The target was a ribbon-helix-helix domain-containing protein from Rhodospirillales.

Target sequence: MKLDRRIPRSLDEMADLSSLAAPPAVVTRSLTIGGRRASLRLEATIWDGLKDIAQSQGKSLEALCAEIHDSRTEGIPFATSVRVYVLNHFRSTAAGSTTLVA

Starting minibinder: SLAERRRRNEEENERIVKEIKKEADEFFKKGKISKDDLEFIKEAADQALQYPPGQNSAAMLLELLDFFKDSPGLFEIVKKIARKNGYGYLALNQ

The predicted pose of the binder on its target:
């Protein structure tokens, strides 16, 4: 039986298959928060959402990230807190828009 | 299976990140990097494990090399560990 004869033979081939199934682009940025360097590794879409939120609030991206950092729940990774913040922001905005239309 | 491949990648990546952290501890003990540098590389390495889980190790290491390209002490740590693990080719032109 020869249905799946094309088996990856090396780590390089496995890397190629992983690339074909790759998730959305992920970007790591260095930030300064409270005078200390921090890094955030987030999907490009999340970075875009953060930028939009910061612009709508009239503050820099770093200022917004610092606020999220300061208000985050203990034990929750910083990147997770950022993703949740972005999601909650746009869910709240969408719900408010729906309410206004109705 | 795809799940087995991802699990193998996760295990290798966890081992490599532990090696990076251990080497960073050694560099700090020797005064080659600051405490701020030590915390910074540990944070970045941990984040590389979190998403996407199971990315191939070459991609993870290349991302870290690029991220630290302007931080010579931290770049050297990642380069040393990449070389140790058979990924030295990633840093030849950086």
């Amino acid at each position: 039986m020869k249905l799946d004869r094309r088996i990856p033979r090396s780590l390089d081939e496995m890397a190629d298959l992983s690339s074909l199934a790759a998730p959305p682009a992920v970007v790591t940025r260095s930030l300064t928060i409270g005078g200390r360097r921090a890094s955030l590794r987030l999907e490009a879409t999340i970075w875009d959402g953060l930028k939009d939120i910061a612009q709508s609030q009239g503050k820099s991206l770093e200022a917004l990230c610092a606020e999220i950092h300061d208000s985050r729940t203990e034990g929750i990774p910083f990147a997770t807190s950022v993703r949740v913040y972005v999601l909650n922001h746009f869910r709240s905005t969408a719900a408010g828009s729906t309410t206004l239309v109705a | 299976s795809l799940a087995e491949r991802r699990r193998r990648n996760e295990e290798e990546n966890e081992r490599i990140v532990k090696e990076i952290k251990k080497e960073a501890d050694e560099f700090f003990k020797k005064g080659k990097i600051s405490k701020d540098d030590l915390e910074f590389i540990k944070e970045a390495a941990d984040q590389a494990l979190q998403y996407p889980p199971g990315q191939n190790s070459a991609a993870m290491l290349l991302e870290l090399l690029d991220f630290f390209k302007d931080s010579p002490g931290l770049f050297e740590i990642v380069k040393k560990i990449a070389r140790k693990n058979g990924y030295g080719y990633l840093a030849l032109n950086q």

All structures, and the direction of every change in binding, were computed predictions that no measurement confirmed.

## Variant 1: Q47D+Y51W

Q47D+Y51W scored far below the starting design, which remained the parent. Binder Q47, in helix 2, had hydrogen-bonded to the backbone of target S39 and R41 and rested against L40, while Y51, in the following loop, lay on target V26 and E43. The variant could not be placed reliably on the target. A shorter aspartate, lacking the amide donor, probably could not keep those bonds to the target strand, though the tryptophan may have shared the blame.

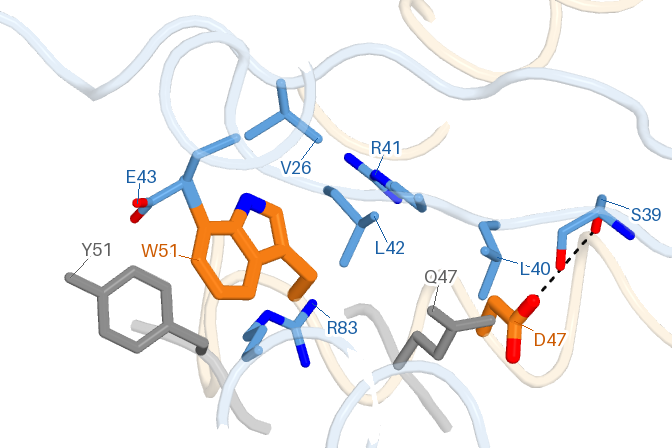
Q47D+Y51W, with old side chains in gray, new ones in orange and target residues, including V26, S39, R41 and E43, in blue. Here and below, any dashes link polar atoms that lie close in one sampled model; the discussion ignores those that don't recur across predictions.

## Variant 2: R8K+Y51L

R8K+Y51L came out ahead in the prediction and became the parent. Binder position 8, in helix 1, had no lasting contact with the target as either residue. L51 gave up the tyrosine's packing but kept the backbone hydrogen bond to target R41. New hydrogen bonds joined binder E43 to target S39 and the binder's Q50 backbone to target R41. The smaller leucine may have let its neighbors settle against the strand, but this variant did not separate the two replacements.

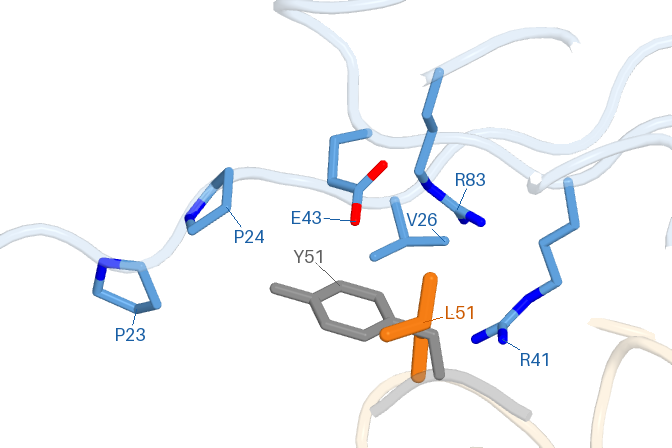
Y51L near target V26, R41, E43 and R83.

## Variant 3: D36Y

D36Y was predicted to be severely damaging and was dropped. Binder D36, in helix 2, had formed a salt bridge with target R37, and with tyrosine no dependable binding mode emerged. Both the lost charge and the added bulk could have contributed.

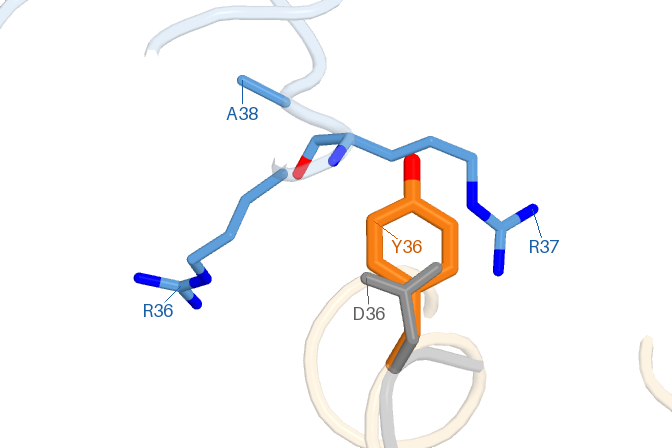
D36Y superimposed on the parent's pose, beside target R36, R37 and A38.

## Variant 4: D36E

D36E scored about level with the parent and was not adopted. The glutamate exchanged the salt bridge to target R37 for a hydrogen bond to that residue's backbone. A longer acid apparently still suited this basic loop.

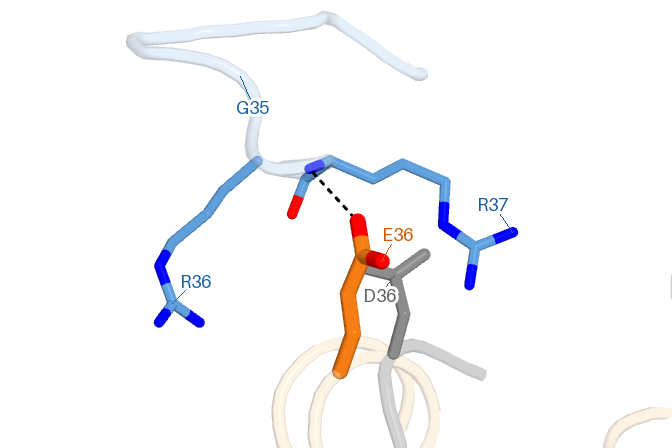
D36E beside target G35, R36 and R37.

## Variant 5: A48Q

A48Q was predicted to be advantageous and was carried forward. The alanine, in binder helix 2, had only grazed target R41, whereas glutamine was long enough to lie against it. The adjoining binder loop also changed partners: P52 took over backbone hydrogen bonding to target R41 from Q50 and L51 and met target V26, while the L51 backbone bonded to target R83. Together these gains seem to have outweighed a lost hydrogen bond between binder E63 and target T28.

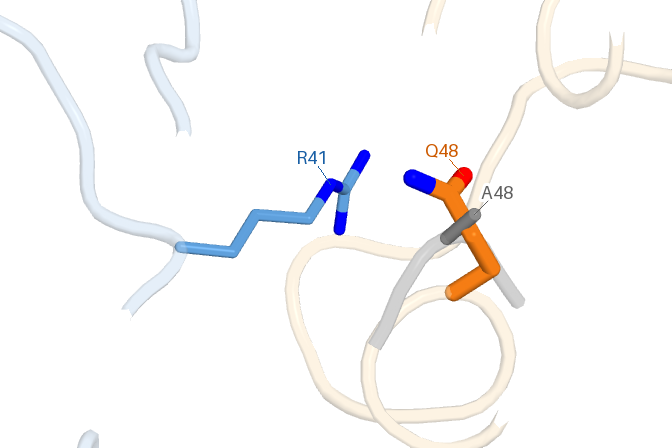
A48Q next to target R41.

## Variant 6: F67M

F67M fell far behind in the prediction, so phenylalanine stayed. From binder helix 3, the ring had covered target T28, R29, S30 and S39, of which methionine reached only S39. Binder Q48 also lost its packing against target R41, and new hydrogen bonds from binder E63 and S71 did not make up the difference. This strand surface appeared to suit a broad, flat side chain.

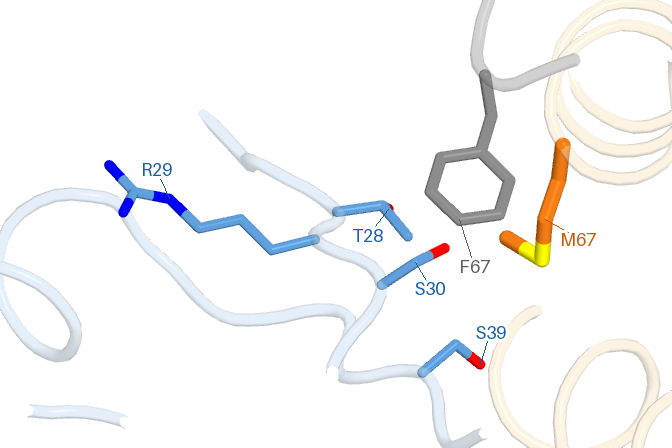
F67M facing target T28, R29, S30 and S39.

## Variant 7: D37N+E63A

D37N+E63A scored far below the parent and was discarded. Binder D37, in helix 2, had been salt-bridged to target R37, and binder E63, in helix 3, to target R41. With both charges gone, no convincing complex was modelled. That suggested the target's arginines needed acidic partners, without showing which pairing mattered more.

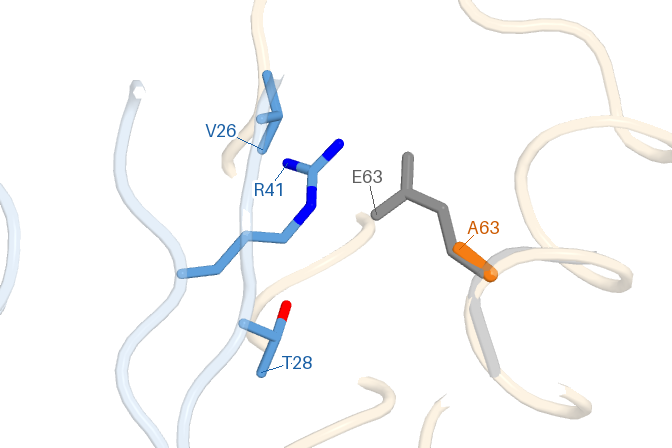
E63A superimposed on the parent's pose, near target V26, T28 and R41.

## Variant 8: L51Y

Restoring the original tyrosine with L51Y was predicted to be damaging, and leucine was retained. Y51 recovered its packing against target V26 and E43 and its backbone bond to target R41, but binder P52 lost its contacts with those same residues. The two neighbors seemed to compete for one patch, with leucine leaving room for the proline.

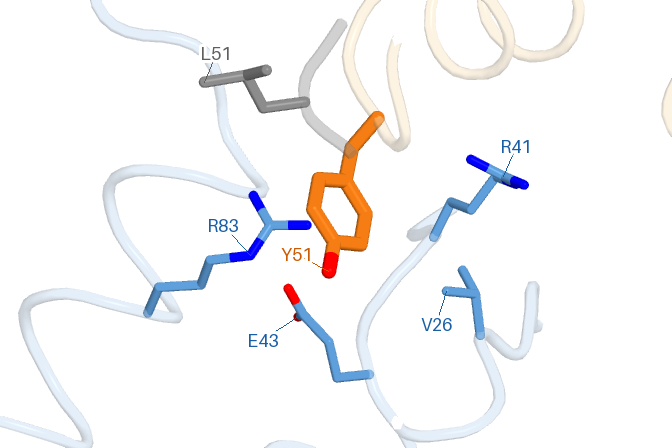
L51Y among target V26, R41, E43 and R83.

## Variant 9: G54P

G54P scored above the parent and took its place. Glycine and proline alike only brushed target R41 from this binder loop, and binder P52 lost its packing against target V26, so the contacts did not explain the gain. Proline restricts the backbone and may have steadied the loop.

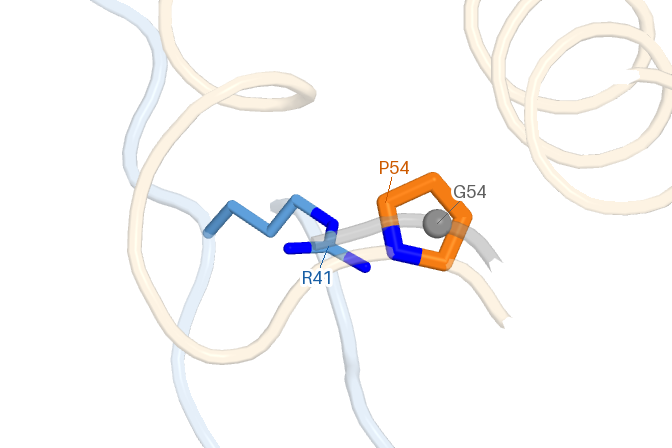
G54P near target R41.

## Variant 10: Q50E

Q50E was predicted to be tolerated, with no clear gain, and was not kept. Either residue at this binder loop position merely skimmed target R41, P77 and A79. The added acid formed no salt bridge despite the nearby arginine.

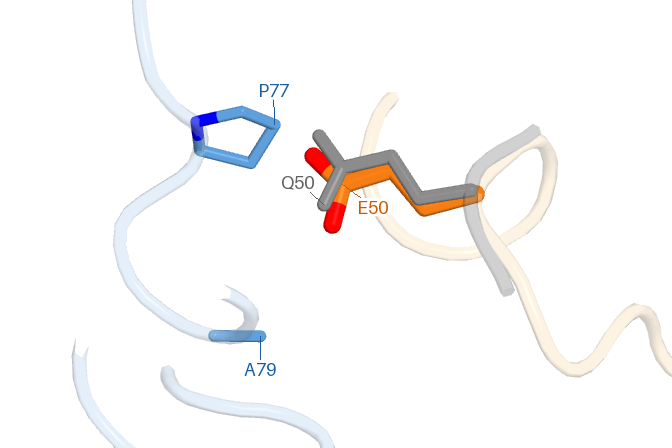
Q50E near target P77 and A79.

## Variant 11: R6I

R6I left the prediction essentially unchanged, and the parent stood. Neither side chain at this site in binder helix 1 engaged the target consistently, which probably explained why so large a chemical change mattered so little.

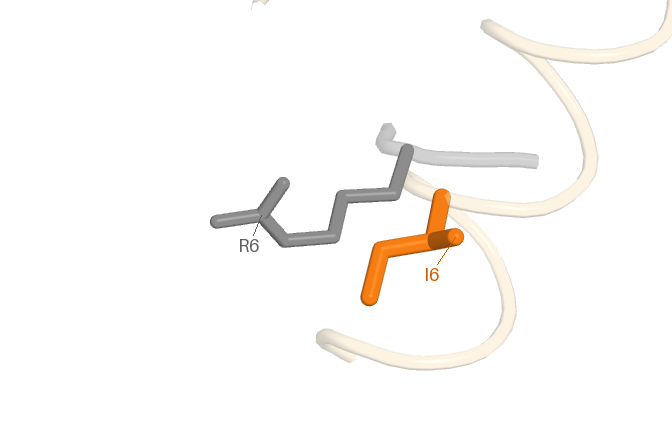
R6I, with no target residue close enough to be drawn.

## Variant 12: E63Y

E63Y came out far behind in the prediction and was rejected. It removed the binder acid that paired with target R41, and the variant had no reliable docked position. This time position 63 alone was responsible, plausibly through the lost salt bridge, although the ring might also have crowded the site.

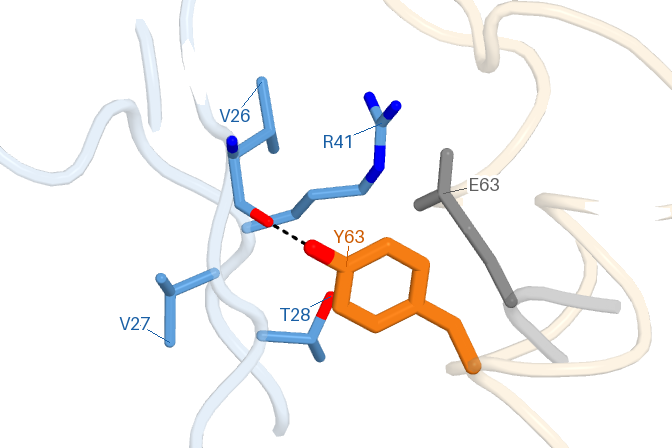
E63Y beside target V26, V27, T28 and R41.

## Variant 13: D36W

D36W scored far below the parent, which kept its aspartate. Tryptophan could not supply the salt bridge to target R37, and the modelled complex became uncertain. As with tyrosine, a large neutral ring seemed a poor match for this target loop.

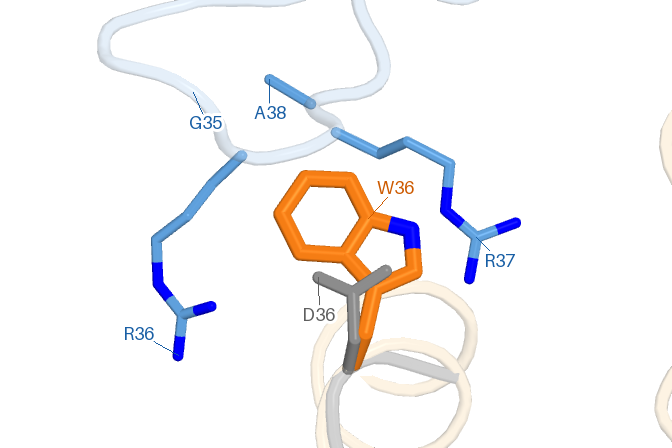
D36W superimposed on the parent's pose, with target G35, R36, R37 and A38.

## Variant 14: D36H

D36H was predicted to be damaging and was set aside. Histidine made only glancing contact with target R37, where aspartate had formed a salt bridge. The penalty was milder than for tyrosine or tryptophan, while glutamate had been tolerated, suggesting that losing the charge carried one cost and extra bulk another.

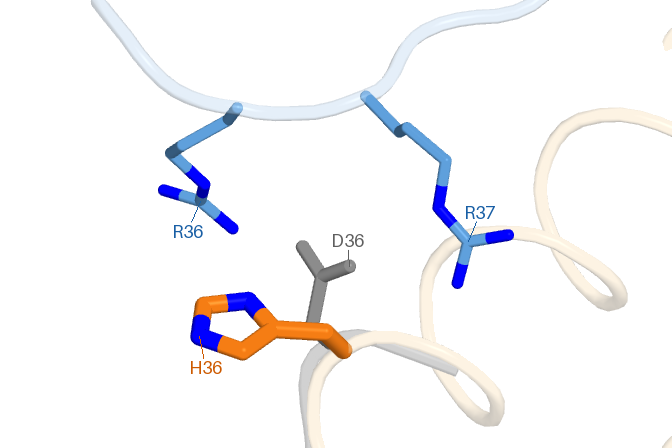
D36H beside target R36 and R37.

## Variant 15: S71F

S71F came out roughly even with the parent and was not taken up. Serine in this binder loop had lain at the fringe of target R37, and phenylalanine added only a light touch on target S30. The ring apparently found little surface to bury itself against.

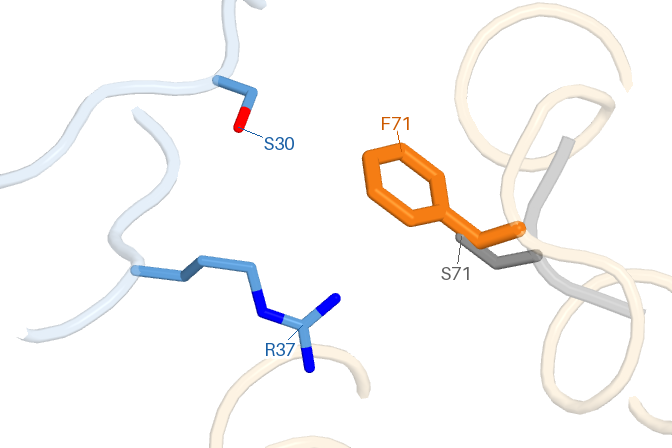
S71F near target S30 and R37.

## Variant 16: Q50Y+L51D

Q50Y+L51D scored below the parent, and neither replacement was kept. In the binder loop, Y50 turned a marginal contact with target P77 into real packing, and D51 preserved the backbone bond to target R83. These contacts did not account for the decline, nor could it be assigned to either replacement alone.

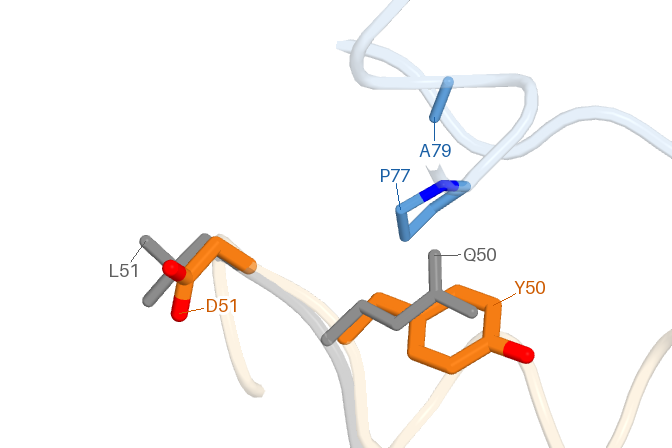
Q50Y+L51D near target P77 and A79.

## Variant 17: F67H

F67H came out behind in the prediction, leaving the parent in place. Histidine still covered target T28, R29 and S30, but hydrogen-bonded to target S39 instead of packing against it, and binder E43 and Q47 lost their bonds to that serine's side chain. Keeping a flat ring may have made it less costly than methionine, while its polarity seemed to disturb the existing network.

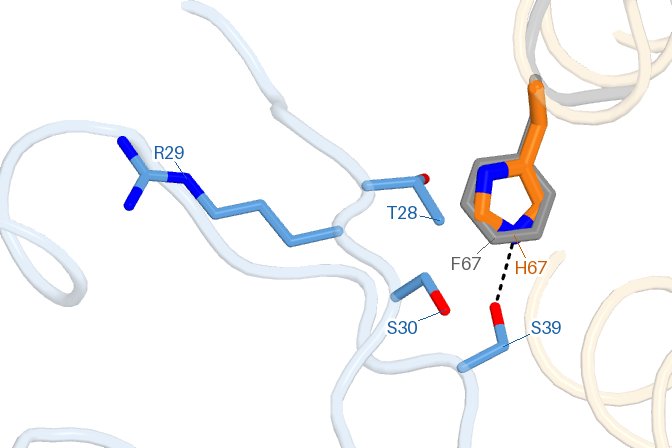
F67H facing target T28, R29, S30 and S39.

## The final design and the target's preferences

The best design was variant 9, which carried R8K+A48Q+Y51L+G54P and scored far above the start in predicted binding.

Final sequence: SLAERRRKNEEENERIVKEIKKEADEFFKKGKISKDDLEFIKEAADQQLQLPPPQNSAAMLLELLDFFKDSPGLFEIVKKIARKNGYGYLALNQ

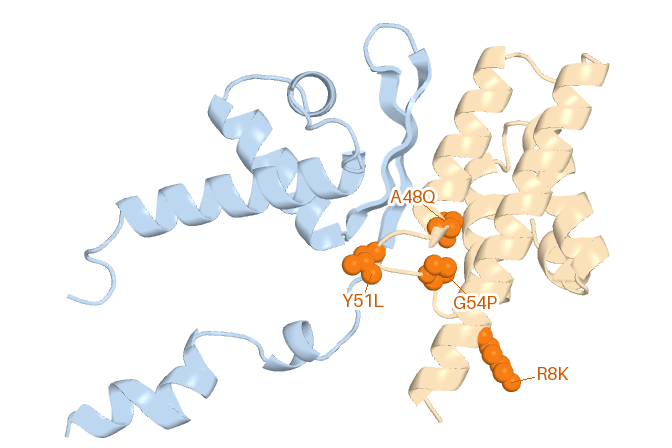
The final complex, with the target in pale blue, the binder in pale orange and side chains that differ from the start as orange spheres.

The predictions favored a binder that met the target's arginines with acids. Binder D36 and D37 paired with target R37, binder E63 with target R41 and, in the final model, the untested binder E39 with target R36. Position 36 accepted either acid, whereas aromatic replacements at 36 or 63 were penalized.

Along the target's strands, the models favored phenylalanine at binder position 67 over flexible methionine or polar histidine. Beside it, binder E43 and Q47 hydrogen-bonded to target S39. Glutamine looked worth preserving at 47, although it was only ever replaced together with another residue.

Around target R41, the predictions preferred glutamine to alanine at binder position 48, leucine to tyrosine at 51, and proline to glycine at 54. The single replacements at the peripheral binder positions 6, 50 and 71 made little difference. The changes to avoid, by these predictions, were those that stripped the arginines of their acidic partners or disturbed the packing and hydrogen bonds around target S39.